The starting design is a 70-residue helical minibinder that sits against a surface made mostly of loops on its target, a cupin type-2 domain-containing protein from Flavobacteriaceae.

Starting design: MKELFEELLRDSKIDEEYARYLLDDFMEGGYSEDEAMKMVLRFLAKNAKAFEEWRELLGEKIYEKVRKLR

Target: MKTSKLNLLTLILAFLAIGLNAQSNGVSNTETSIATTVNNKSLKWLPAPDFFPNCSFTILHGDISKPNLDFFFRIEPNTEVISHTHKSPERMILISGDLEVQYQGEKATVLKAGSYAYGPAKKPHRAKCLNNGPCVLFIAMVDPFDAVPIKKEK

The predicted pose of the binder on its target:
């Protein structure tokens, strides 16, 4: 029967197309897992913006121009990080050193290695790496890397 | 400064969306358009000085113009 075989072939192609579309629309994560340490000599350290002297950072995951960014941030001993904001919220873990942090309107706090801090989007804050440095932080940002120093009036 | 920033957007491989993200962010922080454009260009120049990949994205013509910004 010619019509029976043609109908079966048409059904098979329709099911394959539906299955391929559904599988193609399914979640597929092709990212490679990452495990590293601050001492990895292959890390590419970028200079921080000019208003953060003696600071550098290295990308762990993502791209500074894209959301979902993870990096290490390094502050030399006895270095002030001037008051600034980020458009992105940031989450940080202090890996090493003693870091004084002060969010606007709050008391300054000295963080020790293993400390966590959450910086809300656009919340002004400053920091200082004390003499037990360098201070190295893991930082995760929701949005691309940015920092805006607080503009002084006169 | 506007001409150089527009040249960056037109002639470099720097992600335009990111360059504008930084520009808008500085302006929202109270910097004038010219100040903000200079801050973006200085940031990109500093990265291009430190890393060949960023220098390649910026391009030699633009890099030579921005590396001397104060």
């Amino acid at each position: 029967m010619k019509t029976s075989k043609l109908n079966l072939l048409t059904l098979i192609l329709a099911f394959l197309a539906i299955g391929l579309n559904a599988q193609s629309n399914g979640v597929s994560n092709t990212e490679t897992s990452i495990a590293t340490t601050v001492n990895n000599k292959s890390l590419k350290w970028l200079p921080a913006p000019d208003f953060f002297p003696n600071c550098s950072f290295t990308i762990l995951h993502g791209d500074i121009s894209k959301p979902n960014l993870d990096f290490f941030f390094r502050i030399e001993p006895n270095t002030e990080v001037i008051s600034h904001t980020h458009k992105s919220p940031e989450r940080m873990i202090l890996i090493s050193g003693d870091l004084e942090v002060q969010y606007q309107g709050e008391k300054a706090t000295v963080l020790k290695a293993g400390s966590y801090a959450y910086g809300p989007a656009k919340k002004p804050h400053r920091a200082k790496c004390l003499n037990n440095g360098p201070c190295v932080l893991f930082i995760a940002m929701v949005d691309p890397f940015d920092a805006v120093p607080i503009k002084k009036e006169k | 400064m506007k001409e150089l920033f527009e040249e960056l957007l037109r002639d470099s491989k720097i992600d335009e969306e990111y360059a504008r993200y930084l520009l808008d962010d500085f302006m929202e922080g109270g910097y004038s358009e010219d100040e903000a454009m200079k801050m973006v260009l200085r940031f990109l120049a500093k990265n291009a000085k430190a890393f060949e990949e960023w220098r390649e994205l910026l391009g030699e013509k633009i890099y030579e113009k921005v590396r001397k910004l104060r």

The binder's helix 2 and the following loop run along target Pro144 to Lys151, while helix 3 covers target Pro47 to Phe51. Salt bridges reach target Asp50, Lys66, Lys122 and Lys151. All structures and binding effects here are computed rather than measured, so they may be mistaken. Each design is built on the best so far, called the working design, which at first is the starting sequence.

The binder with tyrosine 31 changed to glutamate should bind the target far less avidly than the working design. Tyr31, in the loop after helix 2, rests against target Val148 and Lys151 and hydrogen-bonds to the Pro149 backbone. With glutamate, the binder cannot be placed reliably, which suggests that a flexible acid is a poor substitute for the ring.

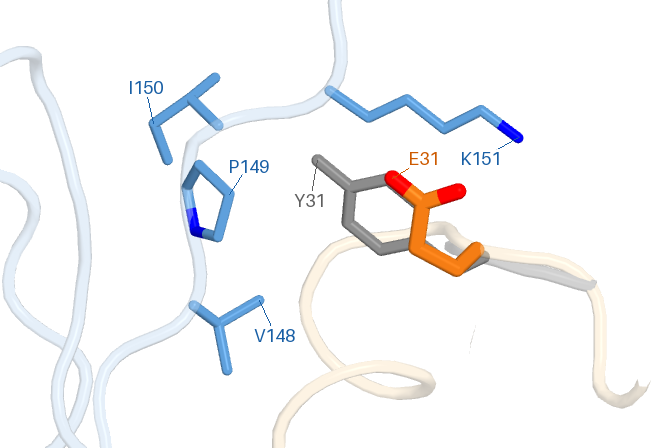
Tyrosine 31 to glutamate, laid onto the earlier pose, with the old side chain gray, the new one orange, and target Val148, Pro149 and Lys151 blue. In every panel, a dashed line is a polar contact in that particular model; a bond that most other predictions lack is treated as absent in the text.

For glycine 29 to leucine, predicted affinity is far lower than the working design's. Gly29, in helix 2, only grazes target Val148 and Lys151, whereas leucine presses against Val148 and Ile150. Contacts also shift as far away as binder Ala50 and Phe51, so the added bulk may push the binder into a poorer fit.

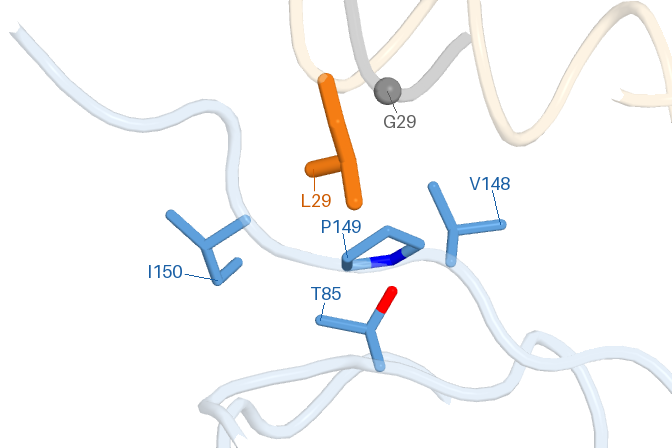
Glycine 29 to leucine, beside target Thr85, Val148 and Ile150.

With the working design as the baseline, aspartate 15 to serine leaves predicted affinity about the same. This binder loop position gives up a salt bridge to target Lys66, and serine finds no lasting partner. The bridge seems to add little, as is common for charge pairs exposed to water. The edit is not kept.

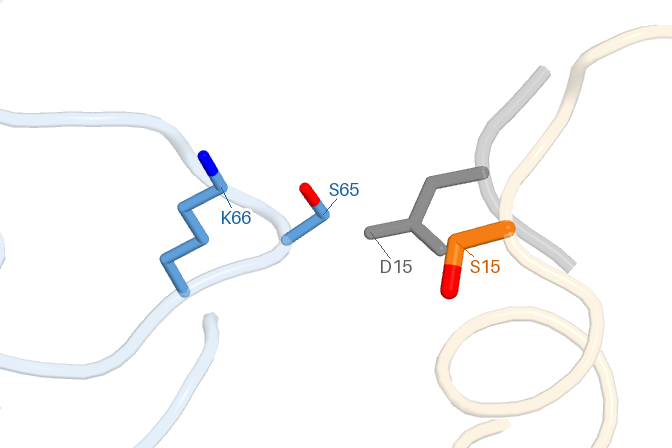
Aspartate 15 to serine, near target Ser65 and Lys66.

Changing tyrosine 18 to isoleucine should make the binder hold the target much less tightly. From helix 2, Tyr18 lies against target Ile64, Ser65 and Pro144 and hydrogen-bonds to the Phe145 backbone. The isoleucine design has no dependable binding position. Hydrophobicity alone appears insufficient here, since isoleucine lacks both the ring's reach and its hydrogen-bonding group.

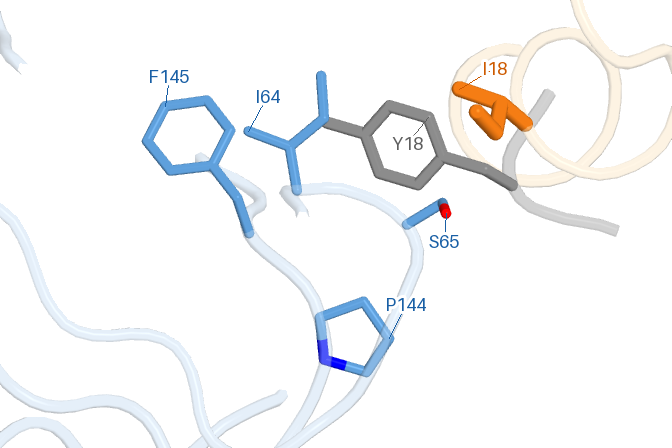
Tyrosine 18 to isoleucine, among target Ile64, Ser65, Pro144 and Phe145.

For glutamate 53 to phenylalanine, computed affinity is lower than the working design's. Glu53, in helix 4, only brushes target Lys44, and phenylalanine makes no persistent contact. Losing a loose attraction to that lysine could matter, but the contacts do not settle the cause.

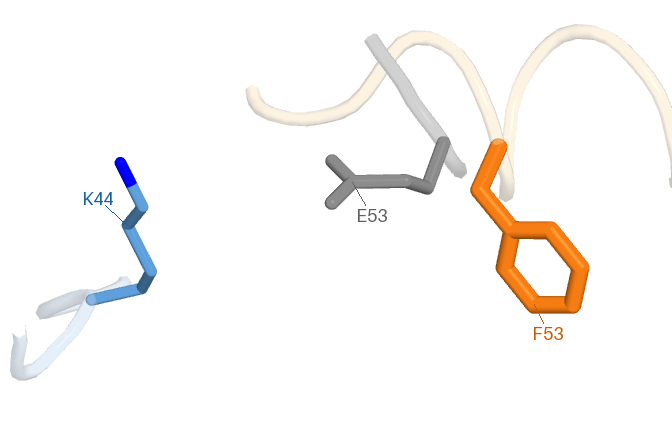
Glutamate 53 to phenylalanine, near target Lys44.

Against the same baseline, tryptophan 54 to methionine lowers predicted affinity. Trp54 extends from helix 4 to lean on target Ile64, which methionine hardly reaches. The broad indole ring probably covers this hydrophobic spot better than a thin, flexible chain can.

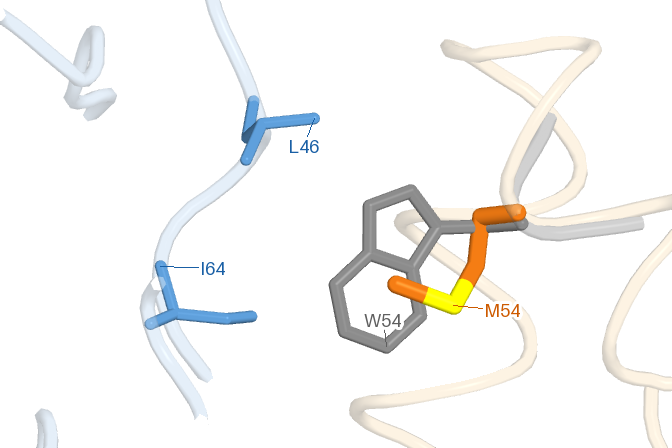
Tryptophan 54 to methionine, beside target Leu46 and Ile64.

A binder combining aspartate 25 to tryptophan with glutamate 35 to aspartate should bind far less avidly than the working design. Asp25, in helix 2, sits among target Lys87, Asp146 and Val148, and Glu35, in helix 3, pairs with target Lys151. The edited binder's placement is uncertain. Crowding at 25, shorter reach at 35, or both could be responsible.

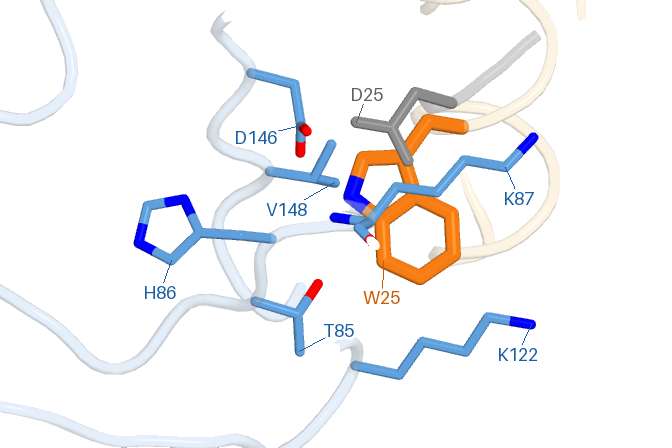
Aspartate 25 to tryptophan, among target Lys87, Lys122, Asp146 and Val148.

For tyrosine 21 to alanine, expected affinity is far lower. Tyr21, in helix 2, contacts target Lys87, Pro144 and Asp146 and hydrogen-bonds to the Pro144 backbone. Alanine keeps none of this, and binder Asp25 and Tyr31 also come away from target Val148. The ring thus appears to help seat its neighbours as well.

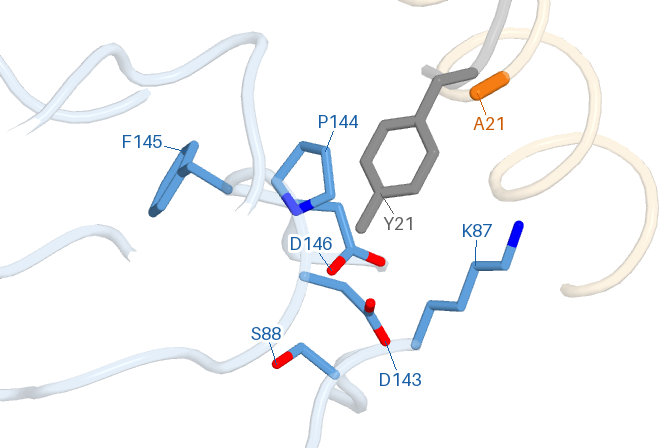
Tyrosine 21 to alanine, beside target Lys87, Pro144 and Asp146.

Relative to the working design, tyrosine 18 to tryptophan raises predicted affinity. Tryptophan gives up target Pro144 but keeps Ile64, Ser65 and the hydrogen bond to the Phe145 backbone. Elsewhere, binder Asp15, Phe26 and Phe43 gain contact with target Ser65, Pro149 and Ala48, respectively. Unlike isoleucine, tryptophan retains a flat ring and a hydrogen-bond donor, and its size may improve the overall fit. This becomes the working design.

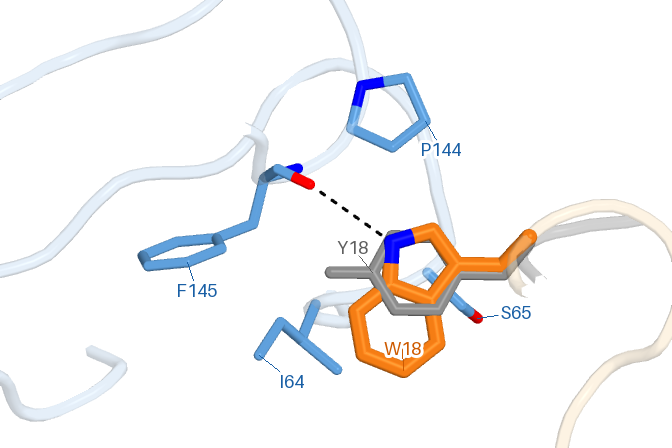
Tyrosine 18 to tryptophan, among target Ile64, Ser65, Pro144 and Phe145.

The binder with asparagine 47 changed to leucine should bind more avidly than the working design. Both side chains reach from helix 3 to target Leu46 and Pro47, so the gain plausibly comes from matching a nonpolar patch with a nonpolar residue. It comes even though binder Phe43 loses target Ile64 and binder Trp54 loses target Leu46. Leu47 is carried forward with Trp18.

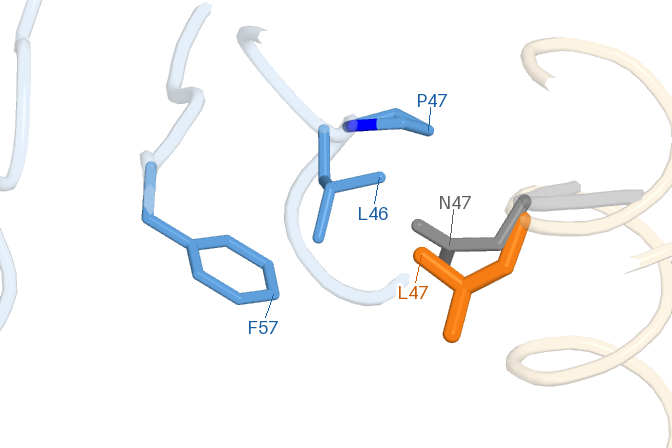
Asparagine 47 to leucine, beside target Leu46, Pro47 and Phe57.

For aspartate 15 to tryptophan, predicted affinity is far below that of the new working design. Asp15 now touches target Ser65 as well as pairing with Lys66, and tryptophan holds neither. Since serine is tolerated in the earlier design, the lost bridge is unlikely to be the whole explanation. A bulky ring may simply fit this loop poorly.

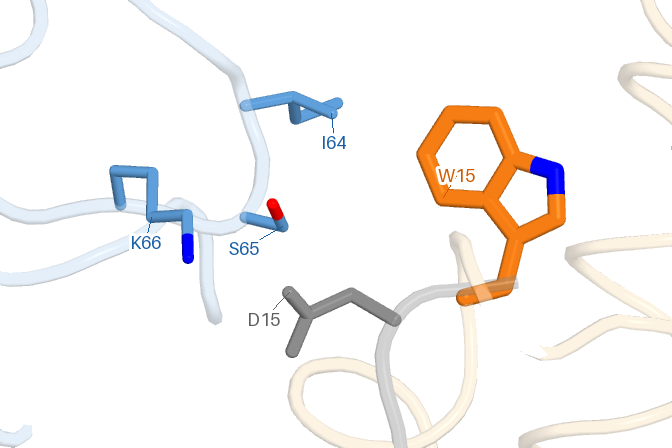
Aspartate 15 to tryptophan, near target Ile64, Ser65 and Lys66.

Together, aspartate 24 to lysine and phenylalanine 26 to tyrosine keep computed affinity near baseline. Both lie in helix 2. Asp24 has no stable target partner, while lysine brings a like charge near target Lys87. Tyr26 retains the contacts with target Phe51 and Val148 but loses Pro149. The edits could each be mild or could offset one another, and neither is kept.

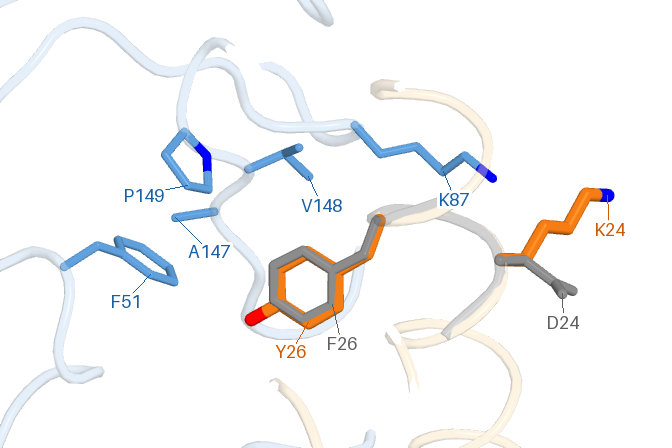
Aspartate 24 to lysine and phenylalanine 26 to tyrosine, with target Phe51, Lys87, Val148 and Pro149.

A design with tryptophan 18 to glutamine and tyrosine 21 to lysine should bind far less avidly than the working design. It removes the rings that hydrogen-bond to the target backbone at Phe145 and Pro144, and no trustworthy arrangement of the complex emerges. Lost aromatic packing is a likely cause, though this design cannot separate the edits.

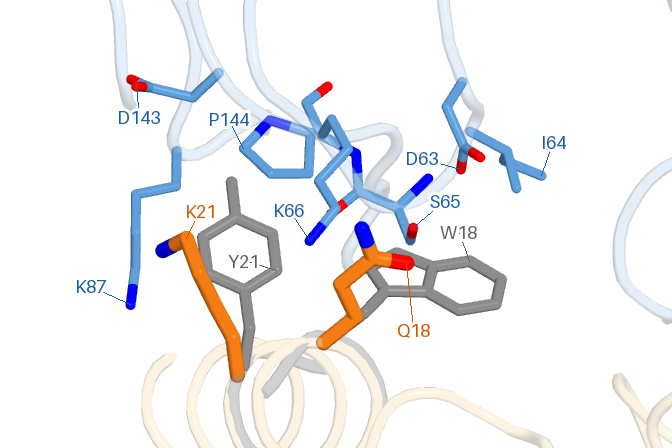
Tryptophan 18 to glutamine and tyrosine 21 to lysine, laid onto the earlier pose near target Ile64, Ser65, Lys87 and Pro144.

For phenylalanine 26 to glutamate, modelled affinity is lower than the working design's. Phe26 nestles against target Phe51, Val148 and Pro149, while glutamate retains only Val148. This nonpolar patch seems to prefer a ring to a charge, consistent with the tolerated design containing Tyr26.

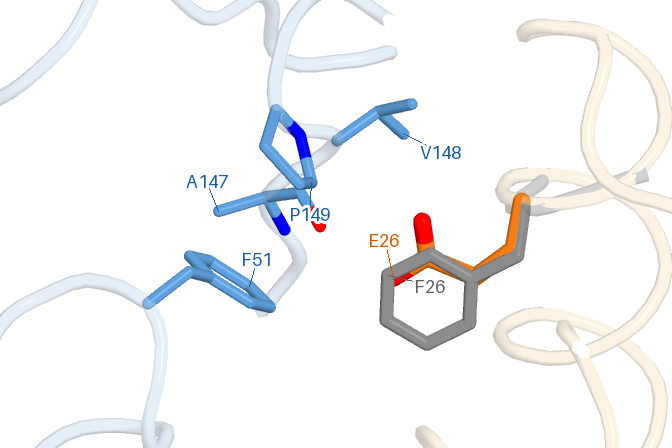
Phenylalanine 26 to glutamate, beside target Phe51, Val148 and Pro149.

With the working design as the baseline, tryptophan 18 to glutamine alone sharply lowers predicted affinity. Glutamine still touches target Ser65 but loses Ile64 and the Phe145 backbone hydrogen bond, and binder Asp15 loses its bridge to target Lys66. A large loss therefore needs no edit at 21. Read alongside isoleucine, this suggests that position 18 needs a broad ring and a donor together.

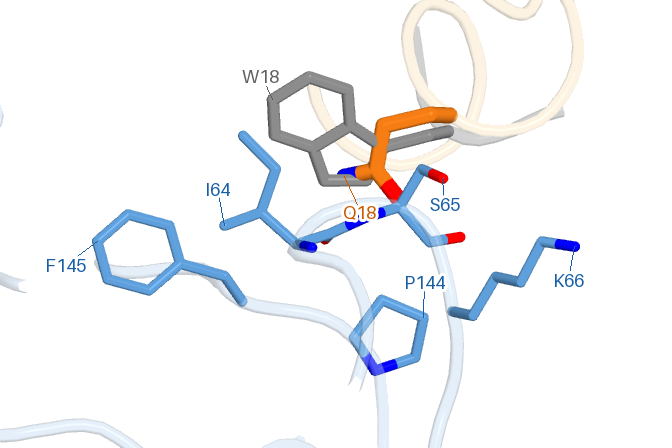
Tryptophan 18 to glutamine, among target Ile64, Ser65, Lys66 and Phe145.

The binder with phenylalanine 43 to valine and lysine 46 to glycine should bind much more weakly than the working design. In helix 3, Phe43 spans target Ala48, Pro49, Phe57 and Phe145, whereas valine meets target Pro49 and Phe51. Glycine forfeits the lysine's contact with target Pro47, its hydrogen bond to the Ala48 backbone and its salt bridge to Asp50, and may loosen the helix too. Either edit could account for much of the loss.

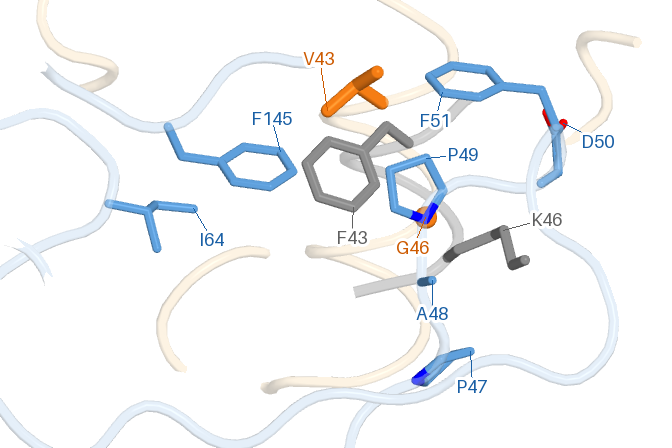
Phenylalanine 43 to valine and lysine 46 to glycine, along target Pro47 to Phe51 and Phe145.

For lysine 46 to arginine together with phenylalanine 51 to aspartate, predicted affinity is higher than the working design's. Arg46 keeps target Pro47 and the Ala48 backbone hydrogen bond, and lies along Pro49 and Asp50 without the former salt bridge. In the binder's loop, Asp51 gives up target Trp45, stays against Lys44 and Leu46, and adds a salt bridge to Lys44. Binder Leu47 trades target Pro47 for Phe57 and binder Trp54 regains target Leu46, while binder Tyr21 loses its hydrogen bond and Tyr31 its packing against target Pro149. The new charge pair or arginine's broader surface may explain the gain, but neither is tested alone. Both edits join the working design.

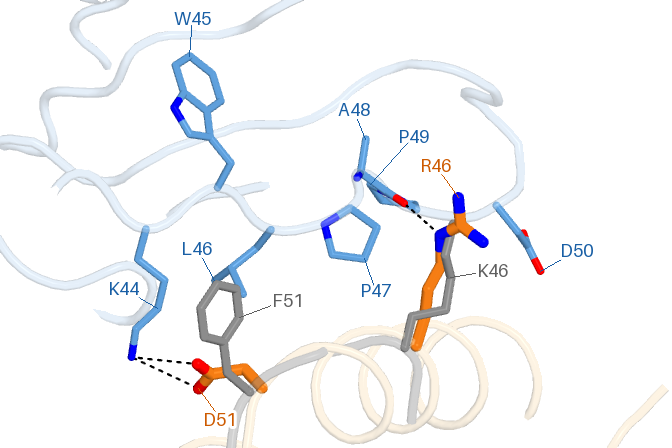
Lysine 46 to arginine and phenylalanine 51 to aspartate, along target Lys44 to Asp50.

Against this updated baseline, aspartate 25 to serine leaves expected affinity about level. Serine replaces a like-charge approach to target Asp146 with a hydrogen bond, keeps Lys87 and loses Val148. Binder Tyr21 also recovers its hydrogen bond to the target Pro144 backbone. The contacts do not explain why this brings no clear gain, and the edit is not kept.

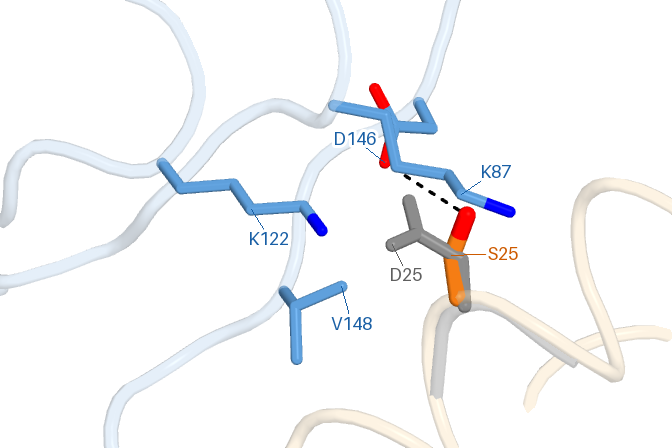
Aspartate 25 to serine, among target Lys87, Lys122, Asp146 and Val148.

The best design overall carries tyrosine 18 to tryptophan, lysine 46 to arginine, asparagine 47 to leucine and phenylalanine 51 to aspartate. It is predicted to bind far better than the starting design, and its interface is modelled with confidence.

Final design: MKELFEELLRDSKIDEEWARYLLDDFMEGGYSEDEAMKMVLRFLARLAKADEEWRELLGEKIYEKVRKLR

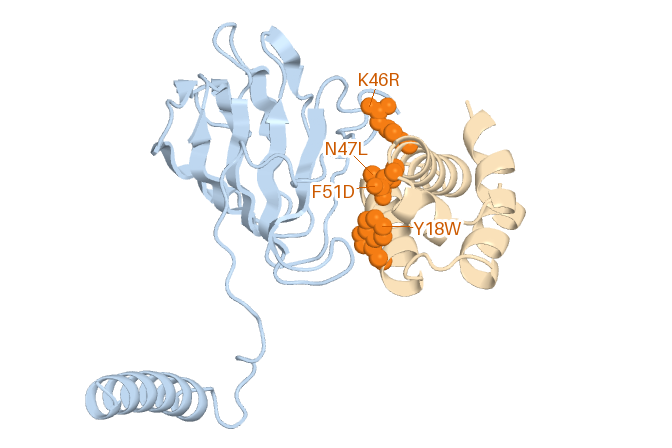
The whole final complex, with the target pale blue, the binder pale orange, and side chains that differ from the start as orange spheres.

Against this target, the predictions favor a row of aromatic side chains along the target's Pro144 to Lys151 loop. Binder position 18 does best with a ring that can donate a hydrogen bond, tryptophan ahead of tyrosine. Tyrosines at 21 and 31 likewise combine packing with the ability to bond to the target backbone. An aromatic residue suits 26, and tryptophan is preferred to methionine at 54.

Along the target's Lys44 to Phe51 loop, the predictions favor nonpolar leucine at binder position 47, and arginine at 46 together with aspartate at 51. Binder Phe43 appears worth keeping, though it is only changed alongside another edit. Serine is tolerated at binder positions 15 and 25, so not every nearby charge pair matters. The predictions argue against bulk at 15 and 29, phenylalanine in place of the acid at 53, and small, aliphatic or flexible polar replacements for the rings at 18, 21, 26 and 31.